Tuning a helical minibinder against an archaeal nicotinamidase

The target, an archaeal nicotinamidase/pyrazinamidase: MKKVLIVVDMINDFVTGKFGSERARNIVPNVCALVTKARKHGVPVIFLCDAHNATDRELGIWGEHAMKGSKGSEIIPELKPEKNDIVIEKQWYSAFVDTQLPEILTQMNVDTLIFTGVSTDICVQNNVASAYFSGYNTIVPRDCTASIDEESYEYSLKYMKNIFGTEISSSDRVF

The starting minibinder: MTAEEAFAFFVQQARELMDSYLRYLARKGREPPEVTRRSLDRTRRAAVKNFLKFAEKNGMEPDLEELERLQ

Computed backbone of the complex, before any changes:
Amino acid sequence: MKKVLIVVDMINDFVTGKFGSERARNIVPNVCALVTKARKHGVPVIFLCDAHNATDRELGIWGEHAMKGSKGSEIIPELKPEKNDIVIEKQWYSAFVDTQLPEILTQMNVDTLIFTGVSTDICVQNNVASAYFSGYNTIVPRDCTASIDEESYEYSLKYMKNIFGTEISSSDRVF
Amino acid sequence: MTAEEAFAFFVQQARELMDSYLRYLARKGREPPEVTRRSLDRTRRAAVKNFLKFAEKNGMEPDLEELERLQ
């Protein structure tokens, strides 16, 4: 099994900024630790970052946020990417849409994607869905993801497990 | 939901992902490279595999002749 760690939207606007939350901030130490473990185990790390243009459809739903080139779209300081990490900007919930992610995953010859970050029920779940329909095995360490509330978080984890066969795990069991 | 409707759903999801990837390459002015063929093949196979798993879990009886025709 060849794995990749994917860090979804751990950017300023979703942790401390416009859509930030205590729940998102609380997973930061766990995500940091898991990224460090991935690097030590030779597991590639990919950061996915919302980076919107003014005409993006999501802005009609959520209002202006995570604009390309803005501070809000920058990865939080605690998770600063290292030289071998990959950063992919996305304009949709799923980075499988209109980005280089499918090419990169194929070139890596990976079969298993470990998803972390925010929000469990929005961008994380949508990327898990895309991965499932693309033929990847999916793992979500539940202590490395967060939603705005507990109900959305628990529902999303159950949905991914039941509908996509996602392995719902914990950060201490993925490596 | 019927087995036919479920299969169409899995095929449509795979098609949308493949089309999105091809649109990305076209926007970058790139010809589909060998890695593109491998990515598309994975996604095509996943549609069939995922549908068959879904059908088994839900007690659906897939029409094997139709599945072969649509592949």
């Amino acid at each position: 099994m060849k794995k990749v760690l994917i860090v979804v939207d751990m950017i300023n606007d979703f942790v401390t900024g416009k859509f930030g939350s205590e729940r998102a901030r609380n997973i930061v130490p766990n995500v940091c630790a898991l990224v460090t473990k991935a690097r030590k185990h030779g597991v590639p790390v990919i950061f996915l970052c919302d980076a919107h243009n003014a005409t993006d459809r999501e802005l009609g739903i959520w209002g202006e946020h995570a604009m390309k080139g803005s501070k809000g779209s920058e990865i939080i300081p605690e998770l600063k990417p290292e030289k071998n990490d990959i950063v992919i900007e996305k304009q949709w919930y799923s980075a499988f849409v209109d980005t280089q992610l499918p090419e990169i995953l194929t070139q890596m010859n990976v079969d298993t994607l470990i998803f972390t970050g925010v929000s469990t029920d929005i961008c994380v779940q949508n990327n898990v869905a895309s991965a499932y329909f693309s033929g990847y095995n999916t793992i979500v360490p539940r202590d490395c993801t967060a939603s705005i509330d507990e109900e959305s978080y628990e529902y999303s984890l159950k949905y991914m497990k039941n509908i996509f066969g996602t392995e719902i795990s914990s950060s201490d069991r993925v490596f | 939901m019927t087995a036919e409707e479920a299969f169409a759903f899995f095929v449509q999801q795979a098609r949308e992902l493949m089309d999105s990837y091809l649109r990305y390459l076209a926007r970058k002015g790139r010809e589909p490279p060998e890695v593109t063929r491998r990515s598309l093949d994975r996604t095509r196979r996943a549609a069939v595999k995922n549908f068959l798993k879904f059908a088994e879990k839900n007690g659906m009886e897939p029409d094997l002749e139709e599945l072969e025709r649509l592949q």

The site combines two neighbouring patches of the target: a largely polar stretch from Asp98 to Val110, and a more aromatic one from Ser130 to Tyr136. The binder's first helix runs past Phe133 and Asp98, its second past Thr106 and Tyr132, and the loop between them lies near Glu103. The binder has 71 residues, so any higher residue number belongs to the target.

All structures here are models, and every gain or loss in binding is computed rather than measured. Each variant is built on, and compared with, the best design so far, called the working design.

1. What happens when the binder's Arg30 changes to Asn? The substitution is expected to reduce affinity sharply. Arg30 reaches from the loop to form a salt bridge with the target's Glu103, and with Asn the model finds no reliable binding position. A shorter, uncharged side chain probably cannot stand in for that pairing.

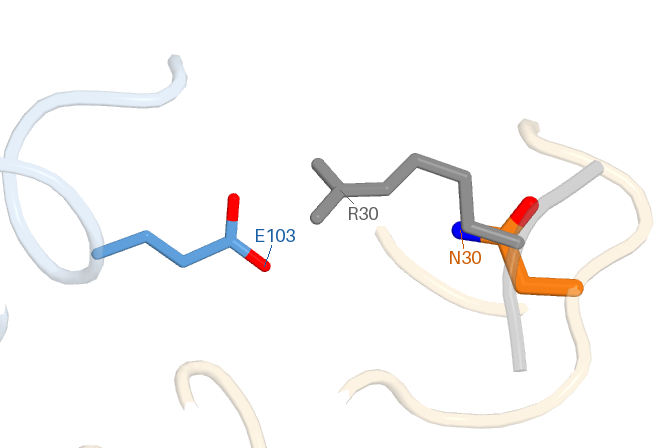
Arg30 to Asn near Glu103, with the old side chain in gray, the new one in orange and target residues in blue. Each close-up shows one of several predicted models, with close polar atoms joined by dashes; the text counts only contacts that most of the models share.

2. How does Val35 to Leu fare in the second helix? It is predicted to be deleterious. Val35 rests against the target's Thr106 and Gln107, and Leu keeps both while also reaching Glu103. Touching more of the target is no guarantee of improvement, and the larger hydrophobic group may fit this polar surface less well.

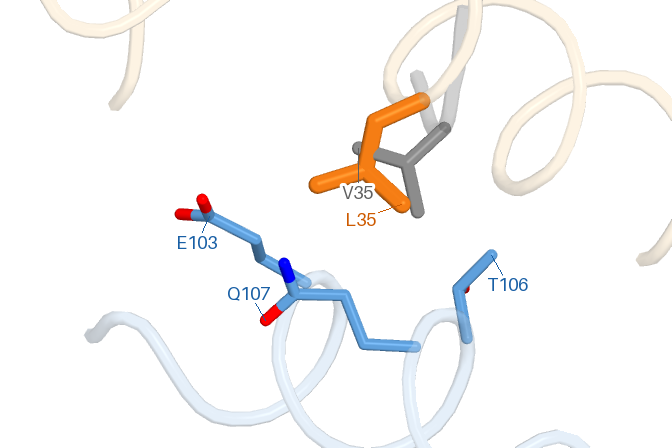
Val35 to Leu beside the target's Glu103, Thr106 and Gln107.

3. What about Arg27 to Phe together with Asn50 to Thr? The pair is predicted to be strongly deleterious, and its placement on the target becomes uncertain. Arg27 normally forms a salt bridge with Asp98, while Asn50 lies against Tyr132 and hydrogen bonds to its backbone. Phe has no charge and Thr has less reach, so either could be responsible.

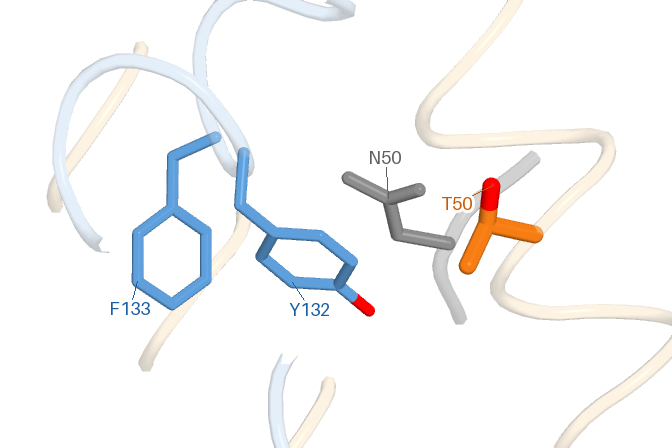
Asn50 to Thr near the target's Tyr132 and Phe133, with the variant overlaid on the earlier design's pose.

4. What follows from Ser39 to Gln with Asn50 to Phe? This variant is expected to reduce affinity greatly, and it yields no trustworthy complex. Gln needs more room than Ser39 occupies against the target's Thr106, and a Phe side chain cannot donate Asn50's hydrogen bond. Their effects cannot be separated here.

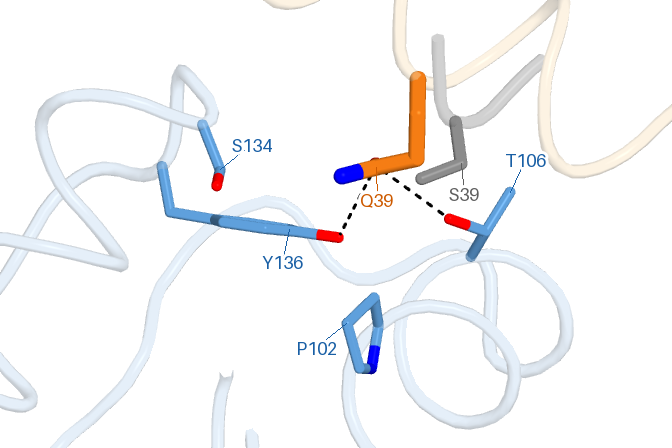
Ser39 to Gln among the target's Pro102, Thr106, Ser134 and Tyr136.

5. How do Tyr21 to Ala and Thr43 to Ile work together? They are predicted to be deleterious. Tyr21 covers the target's Pro102 and Glu103, whereas Ala makes no lasting contact. Ile43 settles against Ser134, which Thr only grazes, as does the binder's Ala46, and new hydrogen bonds link Ser20 to Asp98 and Thr36 to Glu103. However, Arg30 loses its salt bridge, and Arg38 and Arg42 lose bonds to the backbone of Thr106 and Val110. Removing the ring may let the interface shift, though neither substitution is tested alone.

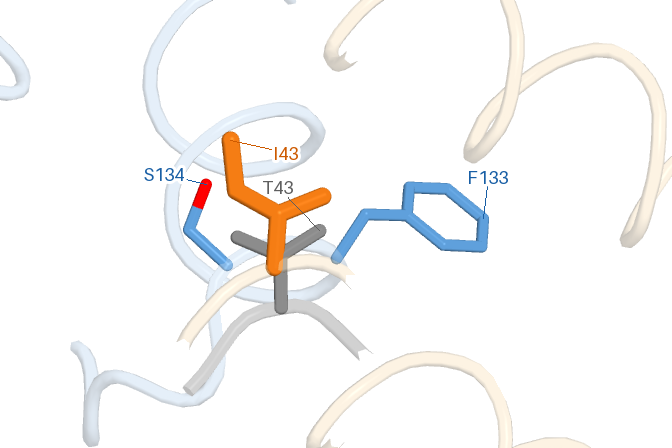
Thr43 to Ile next to the target's Phe133 and Ser134.

6. Does Leu70 to Lys, in the third helix, make a difference? It is expected to enhance affinity, and it enters the working design. Neither side chain has a sustained contact with the target. Elsewhere, Tyr21 gains a hydrogen bond to Glu103 and Ala46 meets Ser134, while Arg38 loses its bond to the Thr106 backbone. These distant shifts do not clearly explain the gain.

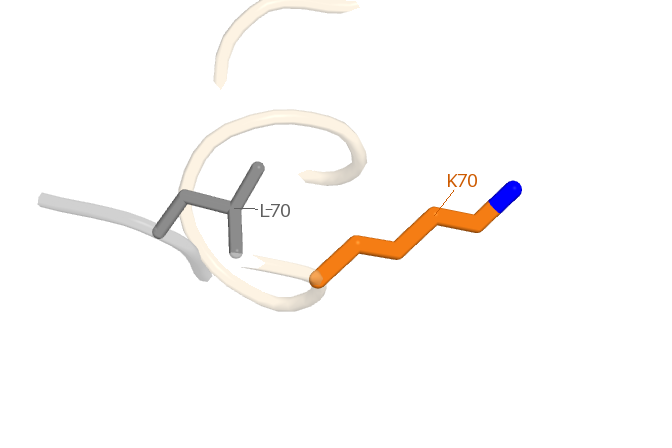
Leu70 to Lys, with the old binder overlaid on the new pose and no target residue close enough to show.

7. What does Tyr24 to Arg do alongside Thr43 to Ile? The combination is predicted to be beneficial, and both are carried forward. Like Tyr, Arg24 lies along the target's Asp98, Thr99 and Gln100, but it trades a hydrogen bond to Gln100 for one to the Thr99 backbone and adds a salt bridge with Glu103. Ile43 contacts Ser134, Arg38 bonds to Asn109 and the Thr106 backbone, and Ser39 bonds to Thr106. Meanwhile Leu17 leaves Ser130, and both Tyr21 and Arg30 lose their polar links to Glu103. Arg24 may be covering for Arg30, but the credit belongs to the pair.

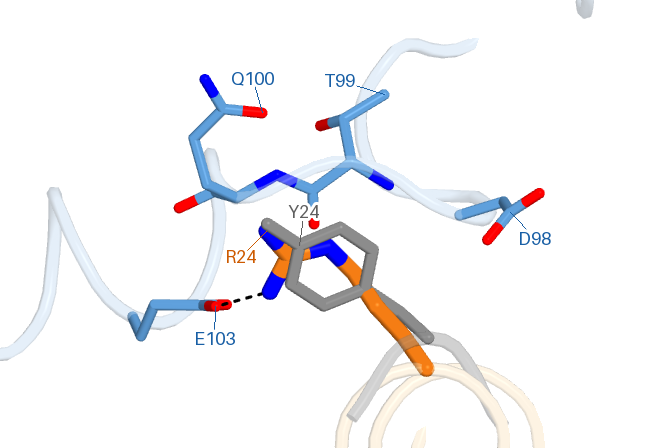
Tyr24 to Arg beside the target's Asp98, Thr99, Gln100 and Glu103.

8. What is the effect of Arg42 to His? It is expected to reduce affinity severely, leaving no dependable binding position. Arg42 lies against the target's Ser134 and Tyr136 and hydrogen bonds to the backbone of both Val110 and Gly135. Arginine has the length and the multiple donors to span those two segments, which the compact His ring probably cannot do.

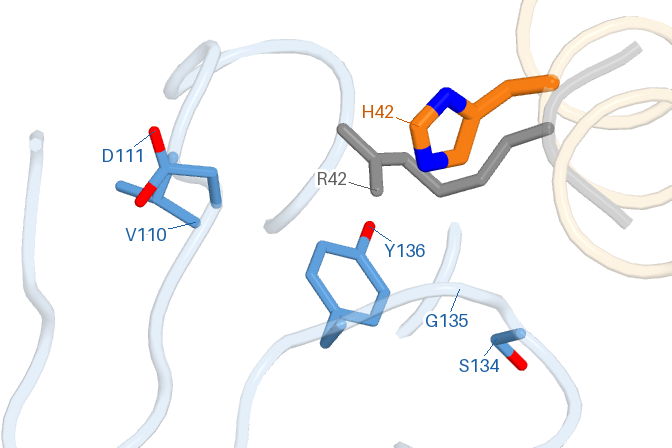
Arg42 to His among the target's Val110, Asp111, Ser134, Gly135 and Tyr136.

9. How does the first helix respond to Gln13 to Ala with Ala26 to Arg? The variant is predicted to be highly deleterious, and the model cannot place it with confidence. Gln13 is one of several binder residues around the target's Phe133, while Ala26 has no regular contact. Shortening Gln13 could leave a gap beside the ring, although the new Arg may also contribute.

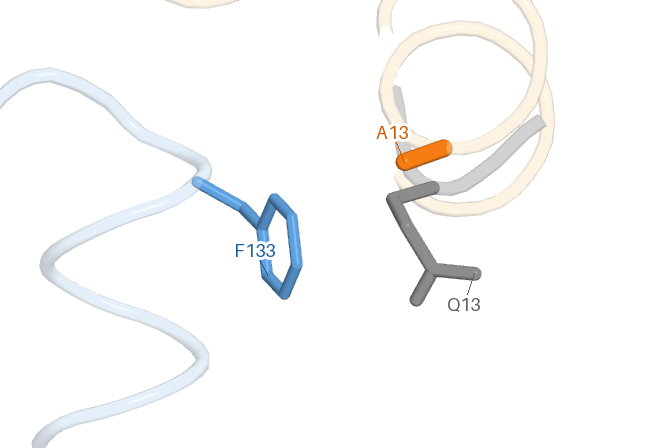
Gln13 to Ala next to the target's Phe133.

10. What happens with Asn50 to Met alone? This is expected to reduce affinity markedly, with no well-defined complex. Met could offer a hydrophobic surface to the target's Tyr132, but its side chain cannot donate a hydrogen bond to the backbone. Together with the Thr and Phe variants, this suggests that the position needs an amide's combination of reach and polarity.

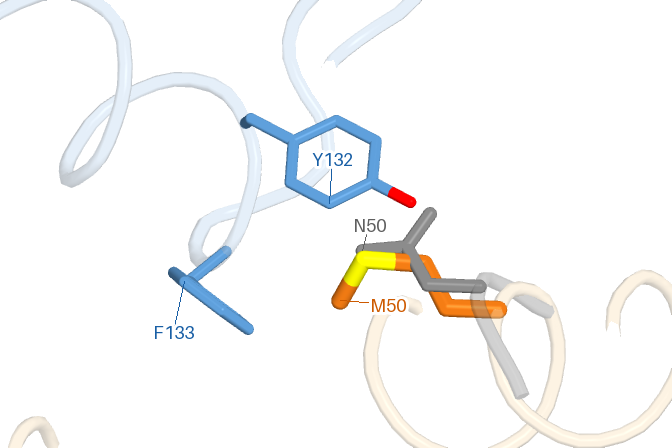
Asn50 to Met near the target's Tyr132 and Phe133.

11. What about Arg38 to Tyr with Arg42 to Val? The pair is predicted to be strongly deleterious, and the binding position is again unresolved. Arg38 rests on the target's Thr106 and bonds to its backbone and to Asn109, while Val cannot supply Arg42's backbone bonds. Since replacing Arg42 alone is already costly, this says little about Tyr38.

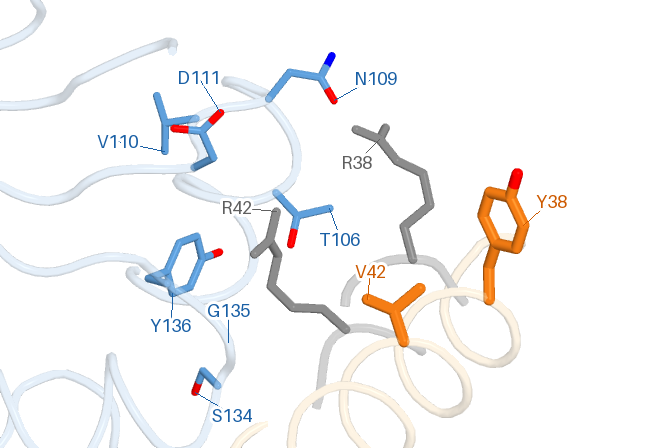
Arg38 to Tyr and Arg42 to Val, overlaid on the earlier design's pose, near the target's Thr106, Asn109 to Asp111 and Ser134 to Tyr136.

12. How does Arg42 to His behave when joined by Ala46 to His? Together they are expected to reduce affinity greatly, and no convincing complex emerges. Ala46 sits against the target's Ser134, where a ring might be crowded. The second His offers no rescue, but the loss of Arg42 could account for the result by itself.

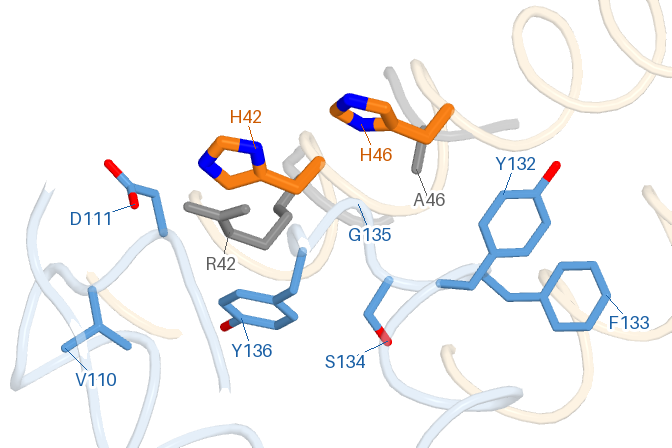
Arg42 to His and Ala46 to His near the target's Val110, Asp111 and Tyr132 to Tyr136.

13. What does Arg24 to Ser do? It is predicted to be deleterious. Ser still touches the target's Asp98 and bonds to the Thr99 backbone, but gives up the packing against Thr99 and Gln100 and the salt bridge with Glu103. The binder's Glu31 now meets Glu103 instead. Lost coverage is a plausible cause, perhaps worsened by bringing like charges together.

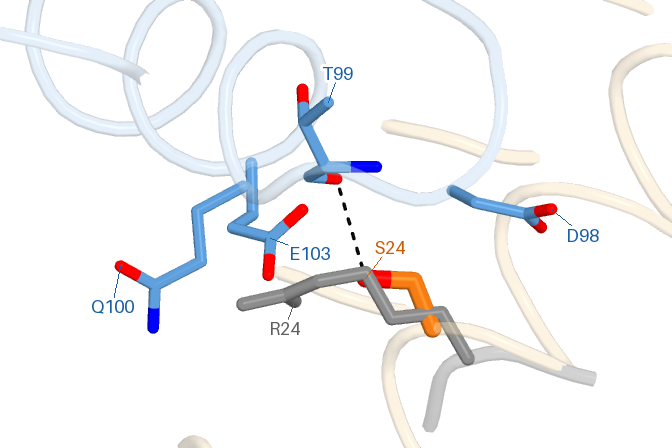
Arg24 to Ser beside the target's Asp98, Thr99, Gln100 and Glu103.

14. Does Pro33 to Ser in the loop matter? It is expected to enhance affinity, and it joins the working design. Neither residue stays in contact with the target, but Arg30 regains its salt bridge with Glu103, while Arg24 loses its bond to the Thr99 backbone. Serine allows more backbone freedom than proline, which may help the loop position Arg30.

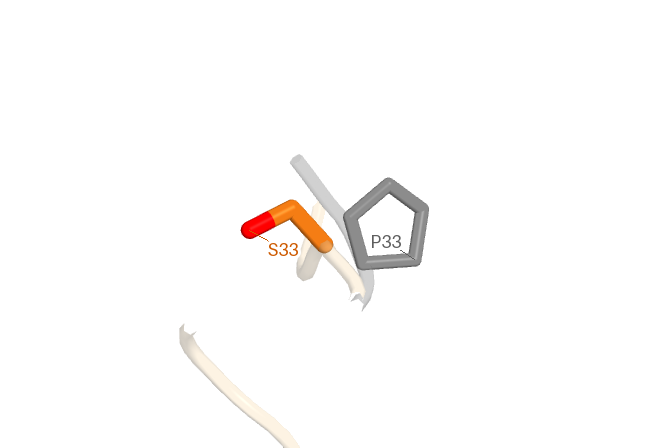
Pro33 to Ser, with no target residue close enough to show.

15. How do Gln13 to Leu and Val35 to Ile fare? They are predicted to be strongly deleterious. Leu13 still meets the target's Phe133, and Ile35 meets Glu103, Thr106 and Gln107, just as Val now does. These unchanged partners do not explain the drop, and neither substitution can be singled out.

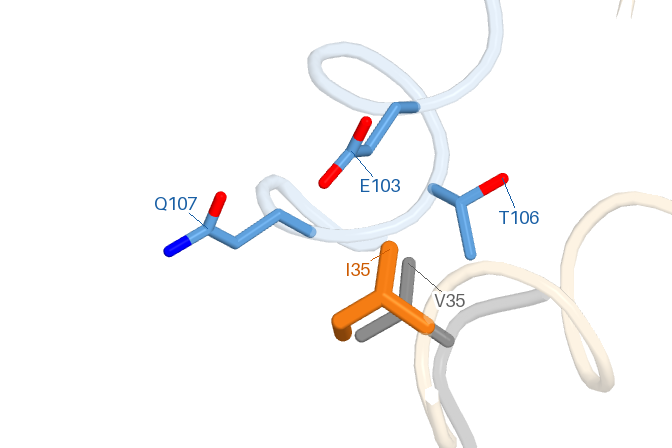
Val35 to Ile beside the target's Glu103, Thr106 and Gln107.

16. What happens on returning Arg24 to Tyr and Ile43 to Thr? The double reversal is predicted to be beneficial, and it is kept. Tyr24 covers the target's Asp98, Thr99 and Gln100 as Arg does, and Thr43 retains the contact with Ser134. Leu17 returns to Ser130, while Ser39 loses its hydrogen bond to Thr106. The opposite exchange helps in variant 7, so the preference appears to depend on context: with Ser33 present and Arg30 paired with Glu103, Arg24 may have less to offer.

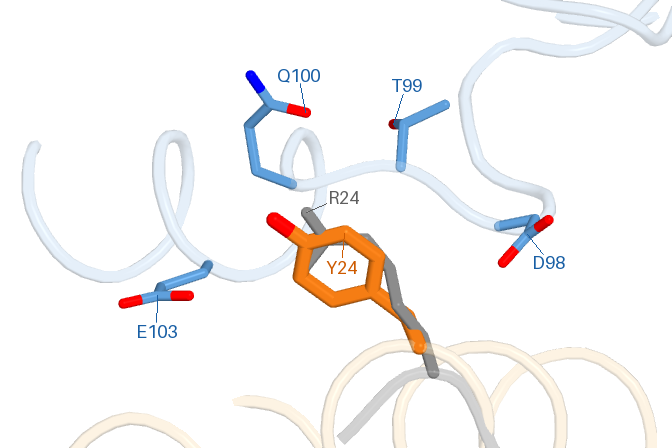
Arg24 to Tyr beside the target's Asp98, Thr99, Gln100 and Glu103.

Variant 16 is the best design overall, with a confidently modelled interface and much better predicted binding than the start. It differs from the start only by Pro33 to Ser and Leu70 to Lys, neither of which holds a contact with the target.

The final minibinder: MTAEEAFAFFVQQARELMDSYLRYLARKGREPSEVTRRSLDRTRRAAVKNFLKFAEKNGMEPDLEELERKQ

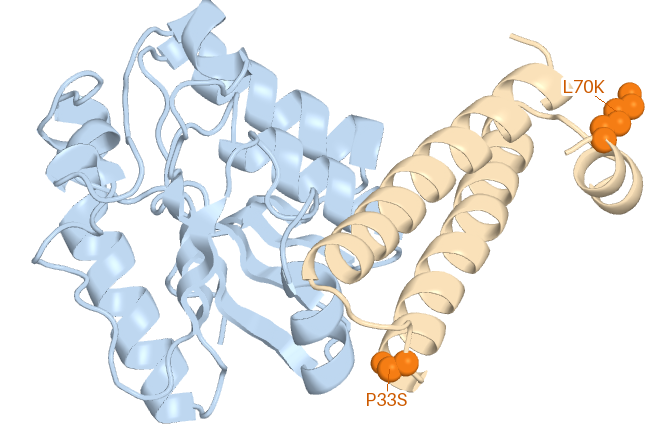
The final complex, with the target in pale blue, the binder in pale orange and the side chains that differ from the start as orange spheres.

For this target, the predictions favor a binder that pairs its polar groups precisely. The clearest cases are Arg42, reaching the backbone of the target's Val110 and Gly135, Asn50 at the backbone of Tyr132, and Arg30 beside Glu103. Position 24 does best with a large side chain, Tyr or Arg depending on context, covering Asp98 to Gln100.

The final model also surrounds the target's Phe133 with Phe9, Phe10, Gln13 and Leu17, places Tyr21 over Pro102, pairs Arg27 with Asp98, and sets Arg38 and Ser39 against Thr106. These look worth preserving, though none is tested alone. The predictions weigh against shortening the interface arginines, putting a hydrophobic residue at position 50 or enlarging Val35. They leave more room for gains away from the contact surface, as with Ser33 and Lys70.